Engineer: The target is a RimJ/RimL family protein N-acetyltransferase from Paraliobacillus ryukyuensis: MKLTGDQLKVTQLTEKHVRLLLRHRLDFFREFNIPYEKSWPSNAISIALPLYYDQLLKKEQSNLFGPCMIQLLLTNQIIGEFNLKQIDHCIEIGYHIFPRHRNNGYATEALKLVCKYIDQIKEIDLIRAYCYKNNKISLHILKKIGFQIKIIEDVITLERGKEA

The starting binder is a nanobody, numbered sequentially along its chain: QVQLVESGGGLVQAGDSLRVSCAGSGFTSRTIVMGWFRQAPGKEREFVASISSGDIPSYADSVRGRFTISRDNAESMMYLQMNSLKPEDTAVYYCAAIDEDAFFGHDFDGSLYWGQGTQVTVSS

Computed backbone of the complex, before any changes:
């Protein structure tokens, strides 16, 4: 998956991306001509890279899943992360824009790109997202994109049906 | 509830070796990935190493070739063997774990479980 919008692109990490991150983090930035970003990968993605690499190697994990980088088109700067996991006819998503890049509409653009792509996948009926209840900005963005609240706990579950 | 308990930290001389351990408990399901982070005084916490159930390790560039991560799934234990220690390795070392589902939502790092940390001090 490699999606291009007006200001940014969302690129799912390939085997080569993950292999370089596992081998030498600085080589990843140099090899792909990406400006250095100290916040990338996040701690969660960093610790999980070996699991993701193992899943890529198994080939039976042809489903759309795994970490993505969100980059500015003009500079290739990584500004955030996106993650996808297919479970049956549902895709669960998560996203994170680094604090210094927030309030520029990037989360909304990335979400629209990914949701529009998922809408084209015939096997998928549902997109699911999770949001902490105190994260009012993300909750607002998800609702504007068409997600509806389904479960209200400390972590709010939101779902979006497929759009034609 | 998930608990992670580190042990084995201490004061050593440059060039020495040290082994730190992490005991995990309270995991309810799923694939759990375990790893090590460290935080030196005045610096942000940084990734050190992680390992999958398939024995695929990952290392930060600064420790590659000197540190070895391993796990004992039967005992829910994880180890970090630190060889050729340098003063720059001085830090609090944290065991961390993440559920496979932690990749979802807005706050990825908020889904990590952390131990209390163990101090490693390397004097010249």
């Amino acid at each position: 998956m490699k999606l291009t919008g007006d200001q940014l692109k969302v690129t799912q990490l390939t085997e080569k991306h993950v292999r370089l991150l596992l081998r030498h983090r600085l080589d990843f930035f140099r090899e792909f001509n990406i400006p250095y970003e100290k916040s990338w990968p996040s701690n969660a993605i960093s610790i999980a890279l070996p699991l993701y690499y193992d899943q890529l190697l198994k080939k039976e994990q042809s489903n759309l899943f795994g970490p993505c980088m969100i980059q500015l088109l003009l500079t290739n700067q990584i500004i955030g992360e996106f993650n996808l996991k297919q479970i049956d006819h549902c895709i669960e998503i998560g996203y994170h824009i680094f604090p210094r890049h927030r309030n520029n509409g990037y989360a909304t653009e990335a979400l629209k790109l990914v949701c529009k792509y998922i809408d084209q996948i015939k096997e998928i009926d549902l997109i699911r997202a999770y949001c902490y209840k105190n994260n009012k900005i993300s909750l607002h963005i998800l609702k504007k994109i068409g997600f509806q609240i389904k479960i209200i706990e400390d972590v709010i579950t939101l779902e979006r049906g497929k759009e034609a | 509830q998930v608990q992670l308990v580190e042990s084995g930290g201490g004061l050593v001389q440059a060039g020495d070796s040290l082994r730190v351990s992490c005991a995990g408990s309270g995991f309810t399901s799923r694939t759990i990935v375990m790893g090590w982070f460290r935080q030196a005084p005045g610096k942000e916490r940084e990734f050190v190493a992680s390992i999958s159930s398939g024995d695929i390790p990952s290392y930060a560039d600064s420790v590659r070739g000197r540190f070895t991560i391993s796990r004992d799934n039967a005992e829910s234990m994880m180890y970090l063997q630190m060889n050729s220690l340098k003063p720059e390795d001085t830090a609090v070392y944290y065991c961390a774990a993440i559920d496979e589902d932690a990749f979802f939502g807005h706050d990825f790092d908020g889904s990590l479980y952390w131990g209390q940390g163990t101090q490693v001090t390397v004097s010249s």

Analyst: Every structure and binding outcome here is computed, with no experiment behind it.

Engineer: The first mutant combines Ile98Leu, Phe104Val, Phe108Leu and Leu112Asp in CDR3. Ile98 and Leu112 rest on the target's Ala44 and Ile47, Phe104 on its Lys85 and Tyr130, and Phe108 on a strand patch including Glu81, Asn83, Gly94 and Tyr95. Gain or loss for binding?

Analyst: A large predicted loss. Leu98 keeps its contacts, but Val104 and Leu108 cover less, and Asp112 meets only the target's Asn43. Reduced hydrophobic contact probably contributes, though no single mutation can be blamed.

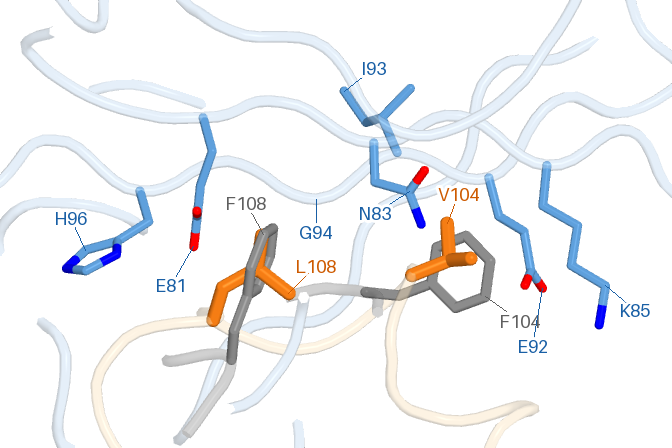
Phe108Leu and Phe104Val near target Glu81, Glu92 and His96, with old side chains gray, new ones orange and target residues blue. Here and below, any dashes link polar atoms that lie close in one sampled model; the text goes by what most predictions agree on, which may be fewer bonds.

Engineer: Next come Ser50Gln, Ser52Thr, Phe108Ile and Gly110Glu. In CDR2, Ser50 hydrogen-bonds to the target's Ile47 backbone and Ser52 touches its Pro50. Phe108 covers the strand patch, and Gly110 grazes target Tyr132. Should this bind worse than the incumbent, our best design so far?

Analyst: Yes, far worse by prediction. No reliable binding arrangement emerges, so there are no contacts to explain why.

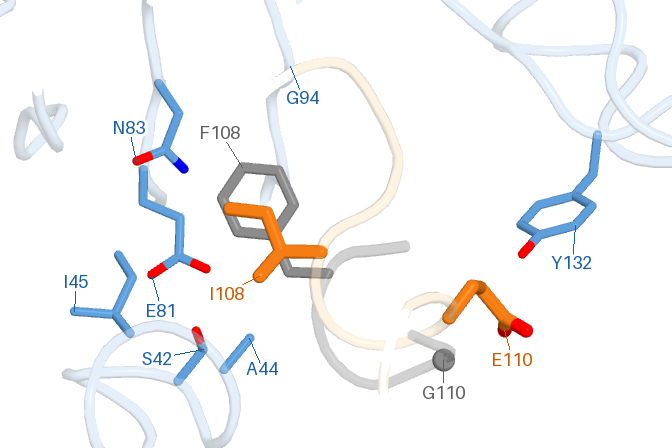
Phe108Ile and Gly110Glu with target Ile45, Glu81, Asn83 and Tyr132.

Engineer: Suppose we introduce Arg30Tyr, Gly35Ala, Tyr59Leu and Gly105Pro. Arg30 has no steady partner, Gly35 and Tyr59 skim the target's Ile47 and Leu22 respectively, and Gly105 bonds backbone to backbone with its Tyr95. What happens?

Analyst: Binding is expected to weaken greatly. Ala35 presses against target Ile47, and the hydrogen bonds from Ser50 and position 105 disappear. Proline has no backbone NH to donate, which may contribute.

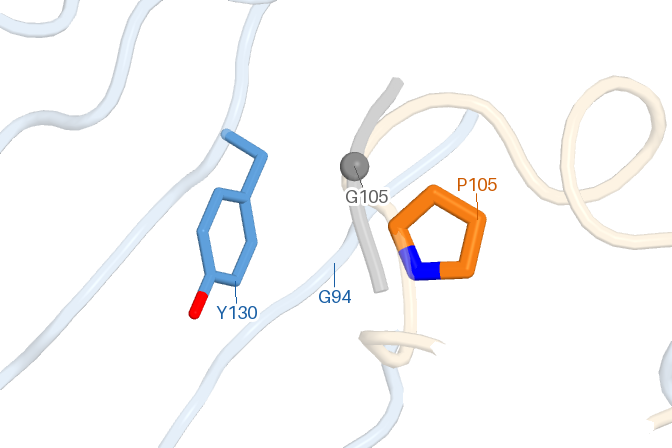
Gly105Pro beside target Gly94 and Tyr130.

Engineer: What about Gly35Thr, Ser52Thr, Phe108Leu and Leu112Phe? Gly35 and Leu112 sit by the target's Ile47, Ser52 on its Pro50 and Phe108 on the strand patch. Gain or loss?

Analyst: A large modelled loss. The binder shifts, Leu108 lands on target Tyr132, and Ser50 loses hold of Ile47. Extra bulk against the target's Ala44–Asp54 helix may be responsible.

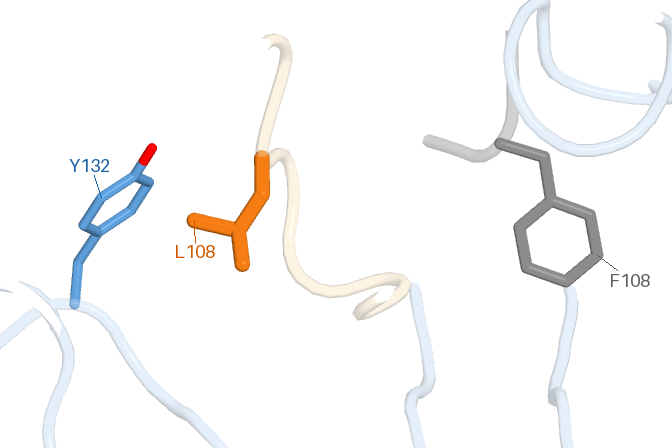
Phe108Leu near target Tyr132, with the old binder overlaid on the new pose.

Engineer: In CDR3, Phe103 touches the target's Ala48. Should Phe103Tyr bind worse than the incumbent?

Analyst: No, about the same is predicted. Tyrosine keeps that contact and also reaches target Ala44 and Asn83. The site seems to accommodate the hydroxyl without rewarding it, so the starting design stays.

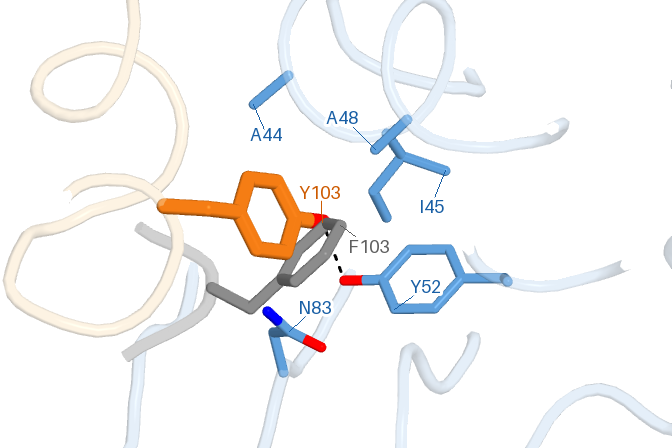
Phe103Tyr among target Ala44, Ala48 and Asn83, with the old binder overlaid on the new pose.

Engineer: Suppose we make Ser58Asn in CDR2, where the serine lies against the target's Pro50. What happens to binding?

Analyst: It is predicted to improve. Asn58 keeps Pro50, reaches target Leu22 and hydrogen-bonds to the backbone of target Ser46. The longer amide side chain probably bridges a gap serine cannot, outweighing a little lost CDR3 packing. This becomes the incumbent.

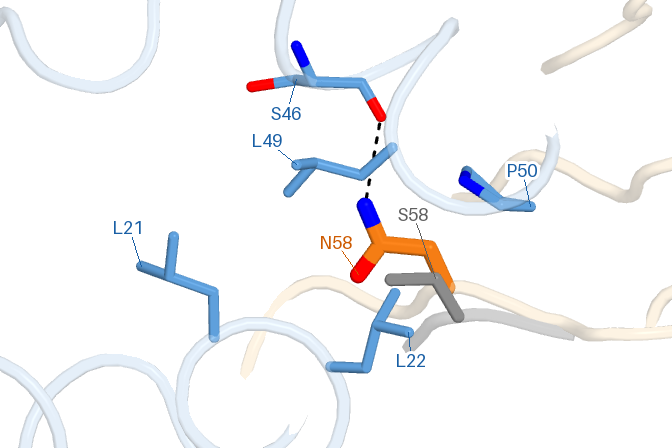
Ser58Asn with target Leu22, Ser46 and Pro50.

Engineer: On that background, consider Ile98Val, Asp101Ser, Gly105Asn and Asp109Glu. Ile98 contacts the target's Ile47, Asp101 grazes its Lys85, Gly105 now only skims its strands, and Asp109 hydrogen-bonds to its Asn43. Gain or loss?

Analyst: A predicted loss. Val98 and Glu109 keep their partners, Ser101 has none, and Asn105 meets target Tyr132. Removing a negative charge near Lys85 or a flexible glycine could matter, but the contacts don't settle it.

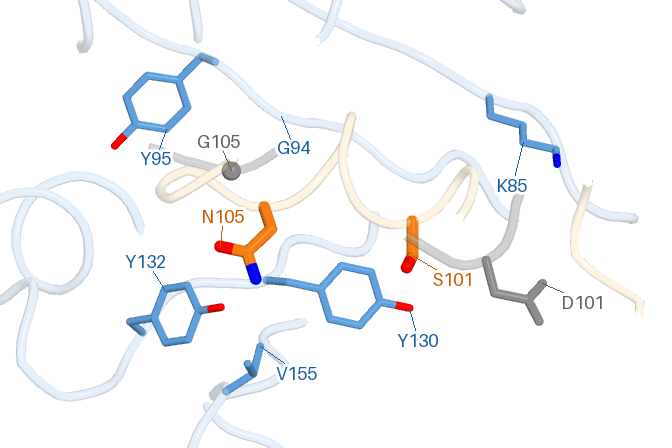
Gly105Asn and Asp101Ser near target Lys85, Tyr95 and Tyr132.

Engineer: Now take Gly54Val, Pro57Asn, Phe104Asn and Phe108Asn. Gly54 brushes the target's Asp54, and Pro57 its Leu22 and Pro50. Phe104 rests on target Asn83 and Phe108 on the strand patch. Should this bind worse?

Analyst: No, it is modelled as about equal, and the incumbent stays. Asn108 gives up most of the packing, while Val54 settles against target Asp54 and Asn104 makes a backbone hydrogen bond to Asn83. These may compensate, or the rings may be dispensable here.

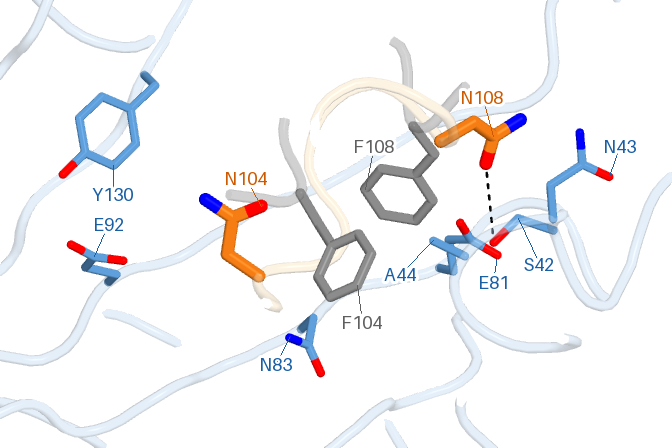
Phe108Asn and Phe104Asn near target Ala44, Glu81 and Asn83.

Engineer: Suppose Phe108Leu comes alone, replacing the ring that lies on the target's Ala44 and strand patch. What happens?

Analyst: Probably little change in predicted binding, so it isn't kept. Leu108 retains only Ala44. The incumbent apparently doesn't depend on that ring, which cautions against blaming this mutation for the earlier losses.

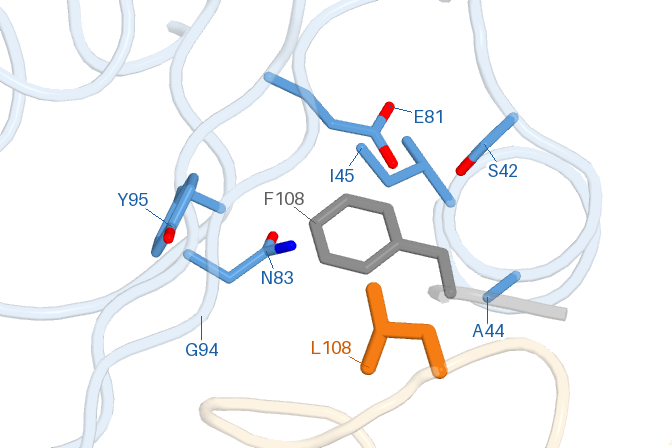
Phe108Leu with target Ala44, Glu81, Gly94 and Tyr95.

Engineer: Another mutant joins Pro57Thr, Ala102Lys, His106Phe and Phe108Leu. Pro57 is at the interface's edge, Ala102 has no steady contact, and Phe108 covers the strand patch. His106 hydrogen-bonds to the target's Tyr95 backbone and Ser138. Gain or loss?

Analyst: A predicted gain, and all four carry forward into the new incumbent. Phe106 takes over the patch, contacting target Ile45, Glu81, Phe82, Asn83, Gly94, Tyr95 and His96, while Leu108 sits on Asn43 and Ala44. Thr57 stays peripheral. Lys102 makes a backbone hydrogen bond to target Lys85, as do framework Arg45 and Phe47 to target Asn43. The loop seems to reseat around a different ring, but the credit belongs to the combination.

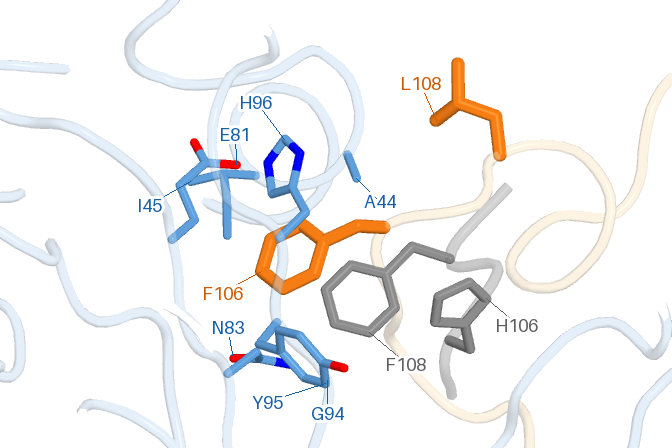
His106Phe and Phe108Leu near target Ala44, Glu81 and Tyr95, with the old binder overlaid on the new pose.

Engineer: Consider Ser50Asp, Ile56Leu, Phe104Leu and Asp109Asn. Ser50 now bonds to the backbone of the target's Ser46 and Ile47. Ile56 touches its Pro50 and Tyr53, Phe104 its Ala44, Ala48 and Asn83, and Asp109 just reaches its Tyr132. Should this bind worse than the incumbent?

Analyst: Yes, much worse is expected. The binder moves, Asp50 loses serine's hydrogen bonds, Leu56 slides to target Asp54, and Leu104 and Asn109 make little or no contact. Aspartate is one suspect, since it normally cannot donate a hydrogen bond to a backbone carbonyl.

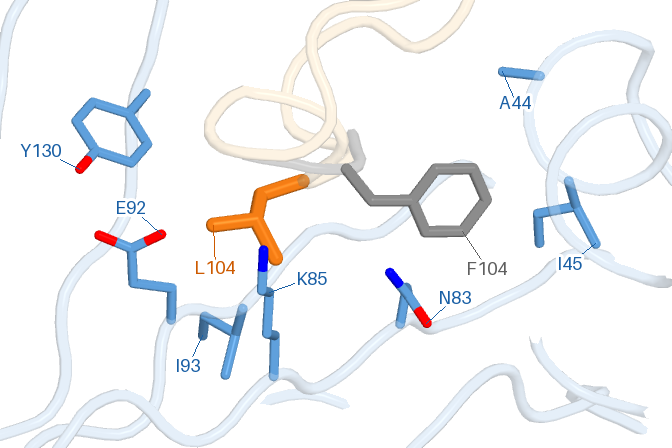
Phe104Leu near target Ala44, Asn83 and Lys85.

Engineer: Suppose we introduce only Gly35Asp, where the glycine lightly touches the target's Ile47. What happens?

Analyst: Predicted binding weakens sharply. Asp35 gains little contact, the binder shifts, and its Val33 leaves Ile47. Alanine and threonine here also appeared in much poorer mutants, so space may be tight, with charge an added burden.

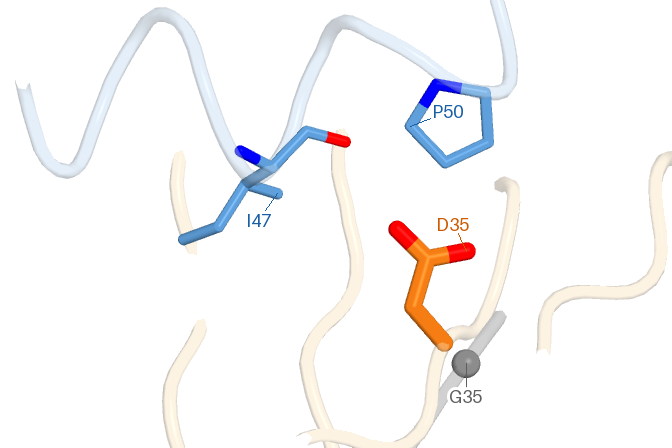
Gly35Asp by target Ile47 and Pro50, with the old binder overlaid on the new pose.

Engineer: Ser50His replaces the serine bonded to the target's Ser46 and Ile47 backbone. Gain or loss?

Analyst: A large computed loss, with no dependable arrangement to inspect. The ring is plausibly too bulky so close to the helix.

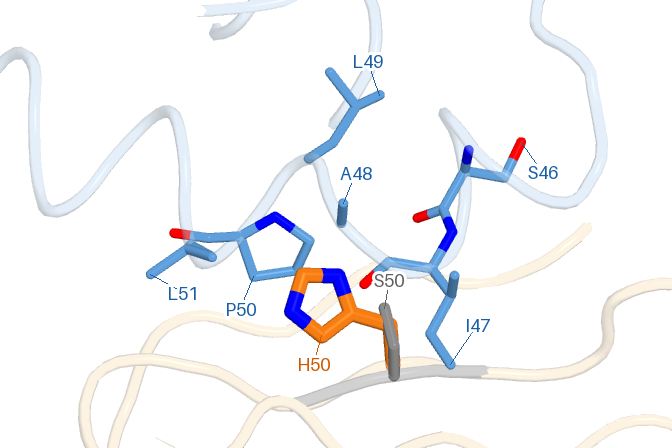
Ser50His with target Ser46, Ile47 and Pro50, the mutant overlaid on the earlier design's pose.

Engineer: Should Ser50Glu, replacing that same hydrogen-bonded serine, bind worse than the incumbent?

Analyst: Yes, far worse in the prediction. Glu50 touches target Pro50 instead, the binder shifts, and the framework's backbone bonds to target Asn43 vanish. Together with the glutamine, aspartate and histidine mutants, this suggests the site needs a small hydrogen-bond donor.

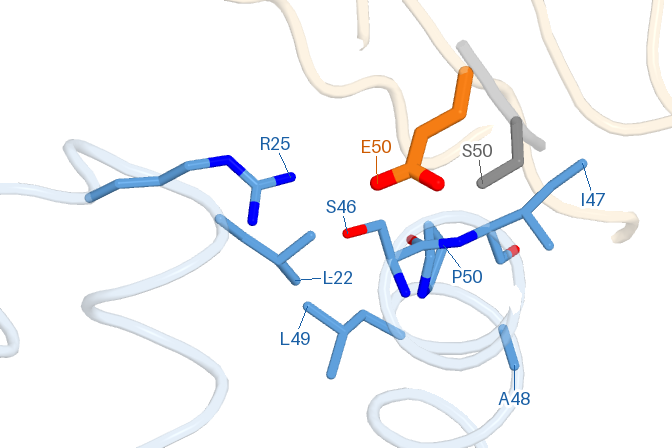
Ser50Glu near target Ser46, Ile47 and Pro50.

Engineer: Suppose we make Ile51Val in CDR2, where the isoleucine only grazes the target's Pro50. What happens?

Analyst: Little change is predicted, and the incumbent stays. Valine grazes the same residue, so the missing carbon probably contributes little to the interface.

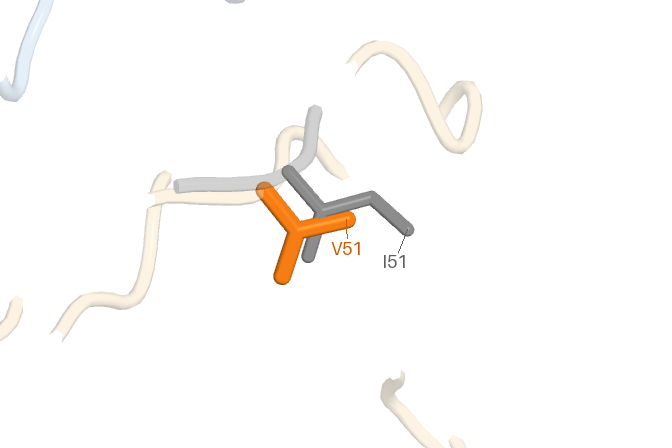
Ile51Val, with no target residue close enough to be drawn.

Engineer: Which design is best overall?

Analyst: The one carrying Pro57Thr, Ser58Asn, Ala102Lys, His106Phe and Phe108Leu. It has a confidently modelled interface and is predicted to bind far better than the start: QVQLVESGGGLVQAGDSLRVSCAGSGFTSRTIVMGWFRQAPGKEREFVASISSGDITNYADSVRGRFTISRDNAESMMYLQMNSLKPEDTAVYYCAAIDEDKFFGFDLDGSLYWGQGTQVTVSS

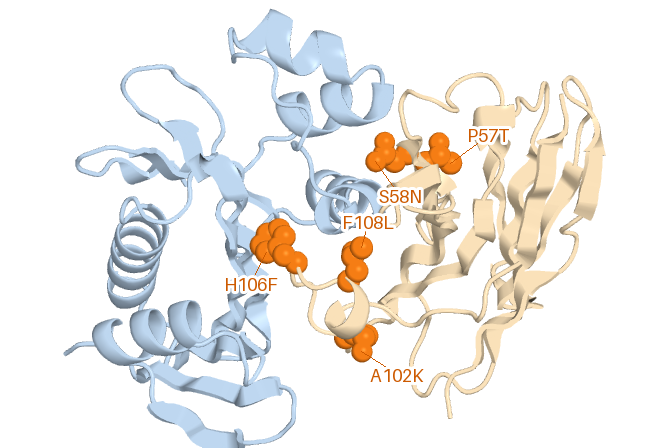
The final complex, with the target pale blue, the binder pale orange and side chains that differ from the start as orange spheres.

Engineer: So what does this target want from a binder?

Analyst: The predictions favor a close fit against its Asn43–Asp54 helical stretch. The binder's Val33, Phe37, Phe47, Ile56 and Leu112 supply hydrophobic packing around target Ile47 and Pro50. Small, neutral polar side chains bond to the helix backbone: serine at binder position 50 and asparagine at 58, the one improvement traced to a single mutation.

In CDR3, the best design puts Phe106 on the target's strand patch, with the smaller Leu108 nearby and Phe103 and Phe104 adding packing, although that arrangement is supported only as a package. Conservative changes at binder positions 51 and 103 look tolerated but unhelpful. Above all, the predictions favor keeping the binder's Gly35 and Ser50, and avoiding bulk or negative charge where they face target Ile47.